Designing a minibinder against a Chloroflexota serine/threonine-protein phosphatase

The binder covered a largely hydrophobic stretch of the phosphatase, made of β-strands and the helices flanking them, with charged loops around the rim. All structures and binding outcomes described here were computed, and nothing was measured.

Target sequence: MFGQGIPAALFMALATTVLRFGMSLNLSPSQVIDRANRLIIRDQRSRLFATVFLGYLDPASGAMAFACAGHNPPLLYRAATRTCESISAEGCAIGVFQNAVFGEEITHLTPGDLLVLYTDGITEIINADDDEFGEAQLEALIIANAHLPAQALTQLILREINAFAGEEGAADDETLLIVKRNPAE

Starting binder sequence: RKKEEEFTRKNDDFQIVEKIIGGEQKYVEVPFDDPIVLILLSPGRKPLDIFKYFFKKDDDDDDDDDDVFD

Predicted structure:
């Protein structure tokens, strides 16, 4: 059952290729993901799947159209209120359901805002007491340190995660993608 | 320690940092074009995660939709 059909590396290469192709056709984020899902699952017999976030950010306006497929909801720090919110759009992982529906949403990054994409490997890091780091601690780090350049914030988050995990270390892979819109002068 | 990759881009309006630790099968793309494309694609981790999300005992619903007339 598992491991029949496309090996995991080939599955990811296929998913990457069909997503890139859809983007080259000027399709919207949800249309790209919907097309990728249909192409991947049509003849797929394996139970391989992938999660994806896709956003198109207009650098002039800060407007971002986006779609999610099973990805953790990104965190959006609002500089005007000094709060974090999760952003989301309807969608399951790709490669699972033939008739899946993928929604599309629009948000805005204003000067000083931060968008943080992360994988479960960040929030599921455990300490010696088997406590997970969790989204609440990630949000708190972002709020307290939003003034930092994005690279410094990234390094700080990873340092705090390593300190939380201690000598036992993180077991899983970790990915952060941080977008900061620079504050107005 | 795990393999680490970091990618940083910036201009007058935006700073973008991608940090990947351990995951070699992830796809992250952030070109500074118009629009800026932000994408994070991650593999499903385990067969059990499929069961957690969408594996159902009655896969027959998919069969009813798919098989008859193609």
């Amino acid at each position: 059952m598992f491991g029949q059909g496309i090996p995991a590396a080939l599955f990811m290469a296929l998913a990457t290729t069909v997503l890139r192709f859809g983007m080259s056709l000027n399709l919207s984020p949800s249309q790209v993901i919907d097309r990728a899902n249909r192409l991947i699952i049509r003849d797929q017999r394996s139970r391989l799947f992938a999660t994806v976030f896709l956003g198109y950010l207009d650098p002039a306006s800060g407007a971002m159209a986006f779609a999610c497929a099973g990805h953790n909801p990104p965190l959006l720090y609002r500089a005007a209120t000094r709060t974090c919110e999760s952003i989301s759009a309807e969608g399951c992982a790709i490669g699972v359901f033939q008739n899946a529906v993928f929604g599309e949403e629009i948000t805005h990054l204003t000067p000083g805002d931060l968008l943080v994409l992360y994988t479960d490997g960040i929030t599921e890091i455990i300490n010696a007491d088997d406590d997970e780091f969790g989204e609440a601690q990630l949000e708190a780090l972002i709020i307290a340190n939003a003034h930092l350049p994005a690279q410094a914030l990234t390094q700080l988050i990873l340092r705090e995660i390593n300190a939380f995990a201690g000598e036992e270390g993180a077991a899983d892979d970790e990915t952060l993608l941080i977008v900061k819109r620079n504050p107005a002068e | 320690r795990k393999k680490e990759e970091e990618f940083t881009r910036k201009n007058d309006d935006f700073q973008i940092v991608e940090k990947i630790i351990g995951g070699e099968q992830k796809y992250v793309e952030v070109p500074f074009d118009d629009p800026i494309v932000l994408i994070l694609l991650s593999p499903g981790r385990k067969p059990l995660d499929i069961f957690k999300y969408f594996f159902k005992k009655d896969d027959d619903d998919d069969d009813d939709d798919d098989d008859v007339f193609d």

In the starting model, binder residues 15 to 21 paired with the target strand running from E174 to K180, and binder residues 36 to 44 paired with the one from F49 to L57. Substitutions always refer to the binder, and each variant was built on and compared with the best design so far.

K19->R + I21->L + D34->L + L38->Y was strongly disfavored by the calculation. Binder K19 and I21 had packed against target L158, D34 against target P59, and L38 against target L57 and V179. The variant could not be placed on the target with any confidence, so its contacts offered no explanation. A large, polar tyrosine may have suited the hydrophobic site at 38 poorly, but it was not tested alone.

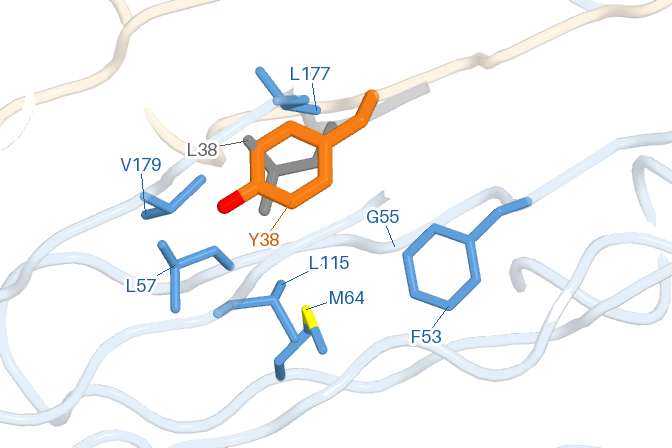
L38->Y near target F53, L57, L177 and V179, with the old side chain in gray, the new one in orange and target residues in blue. The close-ups each come from a single predicted structure, whose polar contacts are dashed; some don't hold up in repeat predictions, and the text doesn't count them.

N11->Q + E18->Q + Q25->N + L38->F was predicted to bind more weakly. Binder residue 11 lost its backbone hydrogen bond to target N182, residue 18 stayed marginal, and N25 settled against target M12. F38 kept the leucine's contacts and added target L177, so touching more of the target did not ensure a better design.

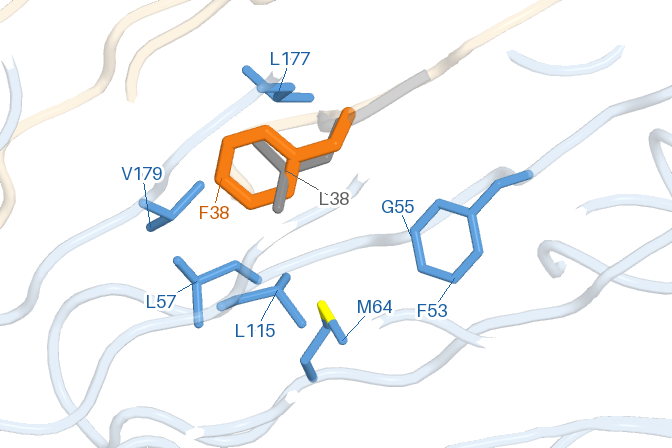
L38->F among target F53, L57, L177 and V179.

N11->D + Q15->D + L40->M left predicted binding about the same and was not kept. Binder D11 retained the bond to target N182, whereas the shorter D15 no longer reached target P149 or N182. Flexible M40 extended the leucine's packing to target Y118, T119, L176 and L177. Gains and losses may have cancelled.

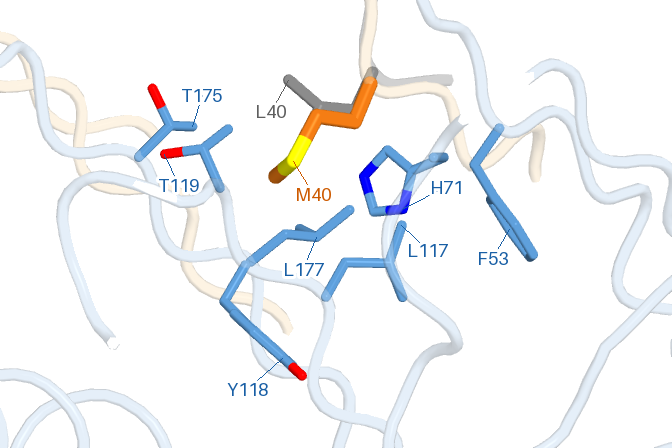
L40->M beside target H71, L117, Y118, T119 and T175.

For E6->Y + D13->Q + P35->Y, the predicted effect was negative. Binder residue 6 traded a hydrogen bond to target Q151 for packing on T154, Q155 and L158 of the same helix, while residues 13 and 35 kept their contacts. Binder K19 lost its contact with target T154, perhaps crowded out by the new ring.

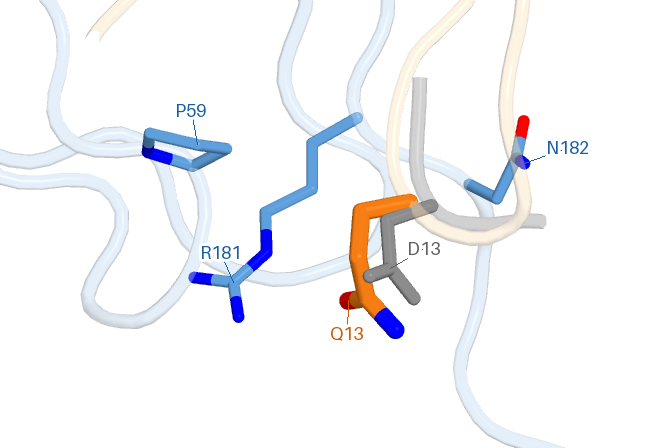
D13->Q near target P59, R181 and N182.

I21->L + Q25->F + D34->G + D66->Q was computed to be unfavorable. Binder L21 made the same contacts as isoleucine, F25 gained packing on target T175 and L177, and residue 66 stayed off the interface. G34 removed a negative charge near target D58 but gave up most of the contact with P59. Binder L40 also lost target T175, possibly to competition from F25.

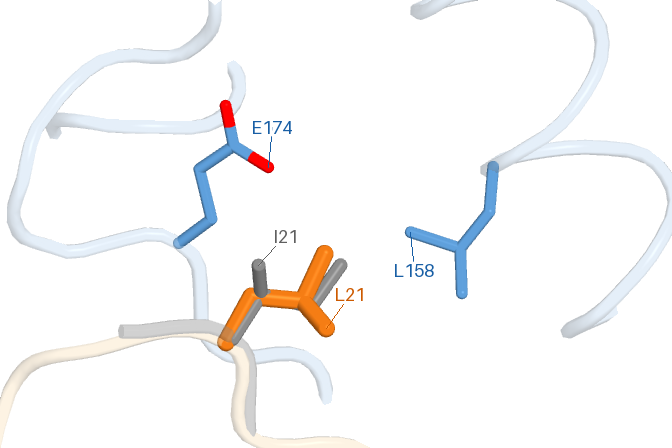
I21->L against target L158 and E174.

Q15->N + I20->E + P47->F was expected to hurt binding. Binder N15 kept its backbone pairing with target K180 but lost the glutamine's hydrogen bonds to target A150 and N182. Residue 20 only grazed the target, though glutamate there brought an acid near target E174, and residue 47 made no lasting contact. Shortening residue 15 had been tolerated in the earlier variant with aspartate, so length alone was an incomplete explanation.

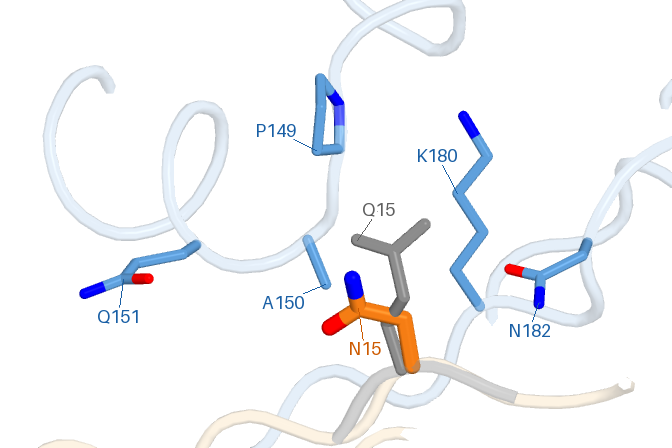
Q15->N near target P149, A150, K180 and N182.

The calculation disfavored K2->F + D34->E + I50->F. Phenylalanine at binder position 2 could not replace the lysine's hydrogen bonds to the backbone of target A171 and D172. Binder E34 remained close to the like charge of target D58 while losing P59, and F50 packed on target F49 just as isoleucine had. The losses appeared to go uncompensated.

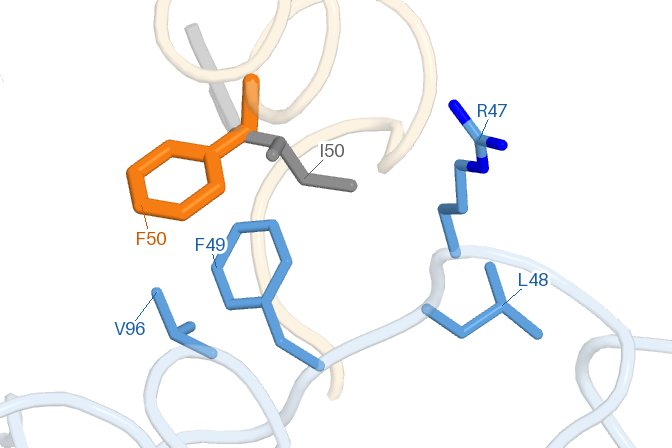
I50->F beside target R47, L48, F49 and V96.

F14->Y + E18->W + P43->V was predicted to bind more tightly and became the best design so far. Binder Y14 preserved the ring's packing on target L57, P59 and R181, and added hydrogen bonds to R181 and the P59 backbone. W18 packed on target L177, which the glutamate had hardly reached. Where proline had touched only target M12, V43 also met A8, F11 and L48, a hydrophobic cluster suited to a branched, strand-favoring side chain. Any of these could have contributed, and all were carried forward.

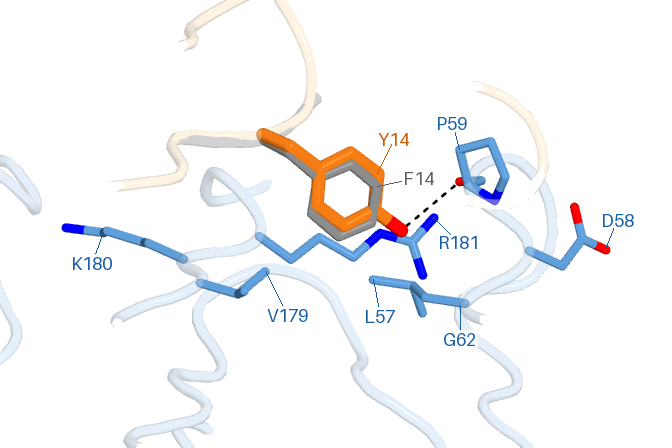
F14->Y beside target L57, P59 and R181.

The predicted effect of V37->I + K46->L + V68->R was negative. Binder I37 added target M23 to its contact with Y56, and residue 68 stayed clear of the target. L46 gained packing on target V96 but lost the lysine's hydrogen bond to the backbone of target G95, a polar contact that hydrophobic packing may not have replaced.

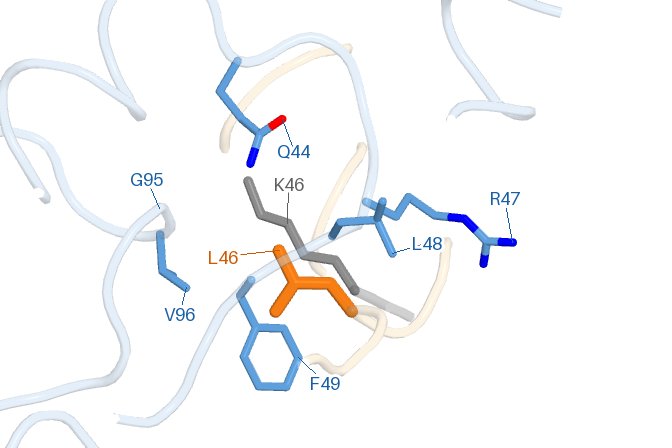
K46->L near target R47, F49, G95 and V96.

Y14->F + L38->V + K46->R + F69->P was predicted to bind more weakly. Without the hydroxyl, binder residue 14 lost its hydrogen bonds to target P59 and R181. V38 exchanged target L177 for F53, and residue 69 made no stable contact. R46 also missed target G95 despite keeping the positive charge, suggesting that this bond depended on lysine's particular shape.

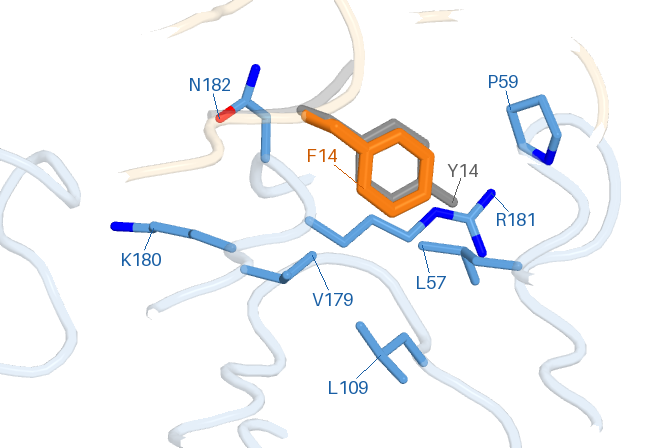
Y14->F beside target L57, P59 and R181.

G23->S + S42->T + K46->L was computed to be unfavorable. Binder S23 gained a backbone hydrogen bond to target D173, and T42 kept its pairing with target T51. L46 again lost target G95, and binder R45 moved near the like charge of target R47. The recurring loss at G95 pointed to a role for the lysine without isolating it.

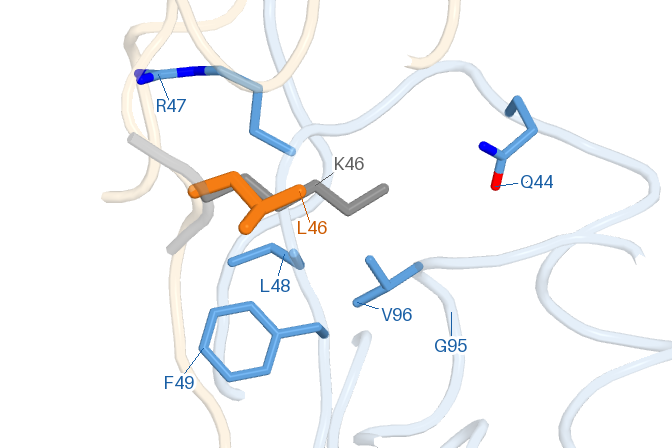
K46->L among target Q44, R47, F49 and G95.

K26->E + P31->E + F54->L + F55->V was favored by the calculation and became the best design so far. Binder E26 kept the lysine's packing and added hydrogen bonds to target T119 and T175, whose hydroxyls are good partners for a carboxylate. These may have outweighed its closeness to the acidic target D173. Binder L54 moved from target V96 to F97, which V55 had released, and E31 made no lasting contact. All were carried forward, with their separate contributions unknown.

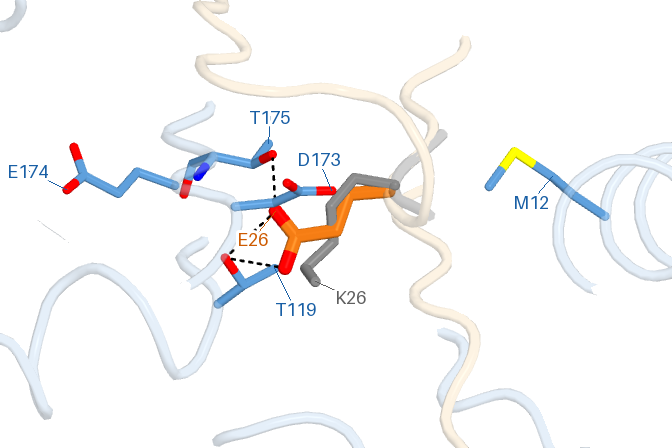
K26->E beside target T119, D173 and T175.

E6->Y + Q15->E + I21->K + L38->H had a large negative predicted effect. The binder shifted on the target, with H38 losing its backbone pairing to target G55 and moving from L177 and V179 to M23 and Y56. Binder K21 lost target L158, E15 lost target N182, and Y6 again traded the bond to target Q151 for helix packing. Polar side chains at the hydrophobic positions 21 and 38 plausibly unsettled both paired strands.

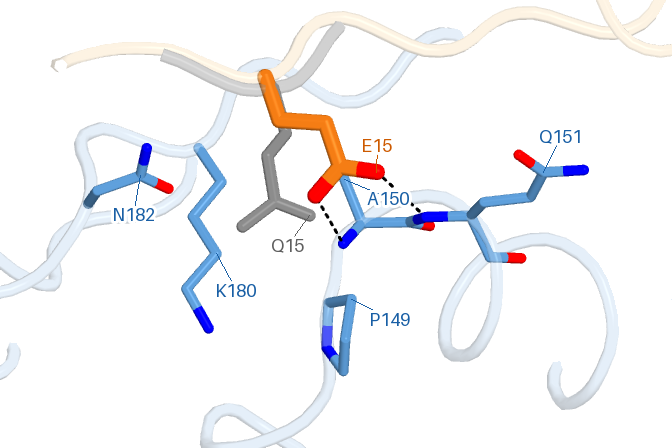
Q15->E near target A150, Q151, K180 and N182.

E6->S + Q15->D + G22->S + Q25->G was expected to hurt. Binder S6 no longer reached target Q151, D15 lost target P149 and N182, and G25 gave up target A8 and a backbone bond to D173. A new hydrogen bond from binder S22 to target D173 apparently did not offset these losses.

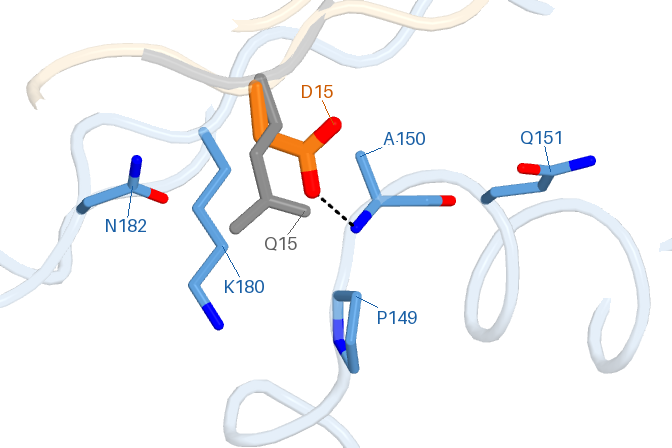
Q15->D near target P149, A150, K180 and N182.

The calculation also disfavored V17->S + G22->S + I39->L + S42->P. Binder S17 replaced hydrophobic packing on target T154 with a hydrogen bond, S22 again bonded to target D173, and L39 lost target M23. P42 stayed paired with target T51 and added packing there and on T119, though proline fits poorly within most strands. Weaker packing at 17 and 39, or strain at 42, may have been responsible.

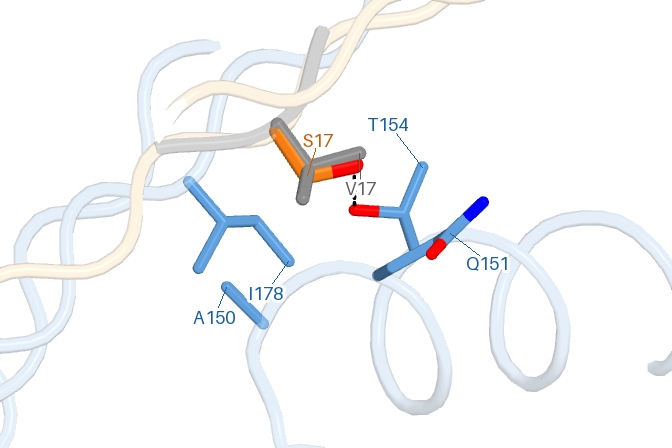
V17->S against target A150, Q151, T154 and I178.

D12->L + K19->P + E26->A was computed to be strongly unfavorable. Binder L12 kept its backbone bond to target N182. P19, lacking an amide hydrogen, lost the pairing with target L176, and nearby binder I21 lost its pairing with target E174. A26 could not hydrogen bond to target T119 or T175. A frayed strand and the loss of this polar anchor probably both mattered.

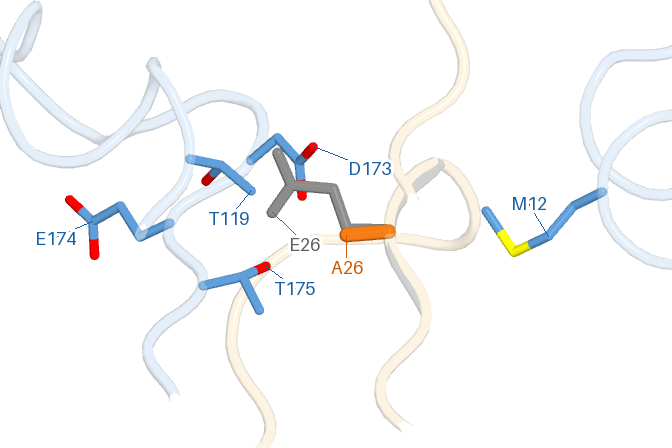
E26->A beside target T119, D173 and T175.

The best design overall carried F14->Y + E18->W + K26->E + P31->E + P43->V + F54->L + F55->V. It was predicted to bind far more tightly than the start, with a confidently modelled interface.

Final binder sequence: RKKEEEFTRKNDDYQIVWKIIGGEQEYVEVEFDDPIVLILLSVGRKPLDIFKYLVKKDDDDDDDDDDVFD

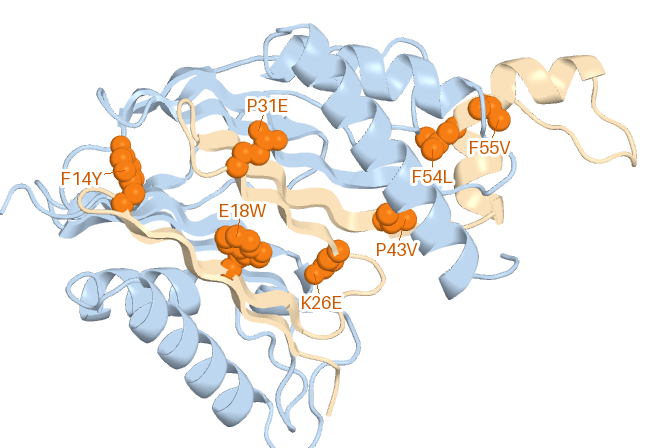
The final complex, with the target in pale blue, the binder in pale orange and side chains that differ from the start as orange spheres.

Although no substitution was tested alone, the predictions favored a binder with unbroken backbone pairing along both target strands, through binder residues 15 to 21 and 36 to 44. Hydrophobic binder side chains carried the core: V17 and I21 against the target helix bearing T154 and L158, W18 and L38 on target L177, I39 on target M23, leucine or possibly methionine at 40 near target L117, and V43 by target F11 and M12. Specific polar contacts completed the interface: binder Y14 with target P59 and R181, Q15 with target A150 and N182, E26 with target T119 and T175, and K46 with target G95. The calculations disfavored variants with proline at binder positions 19 or 42, polar residues at 17 or 21, or any of the replacements tried for L38 or K46.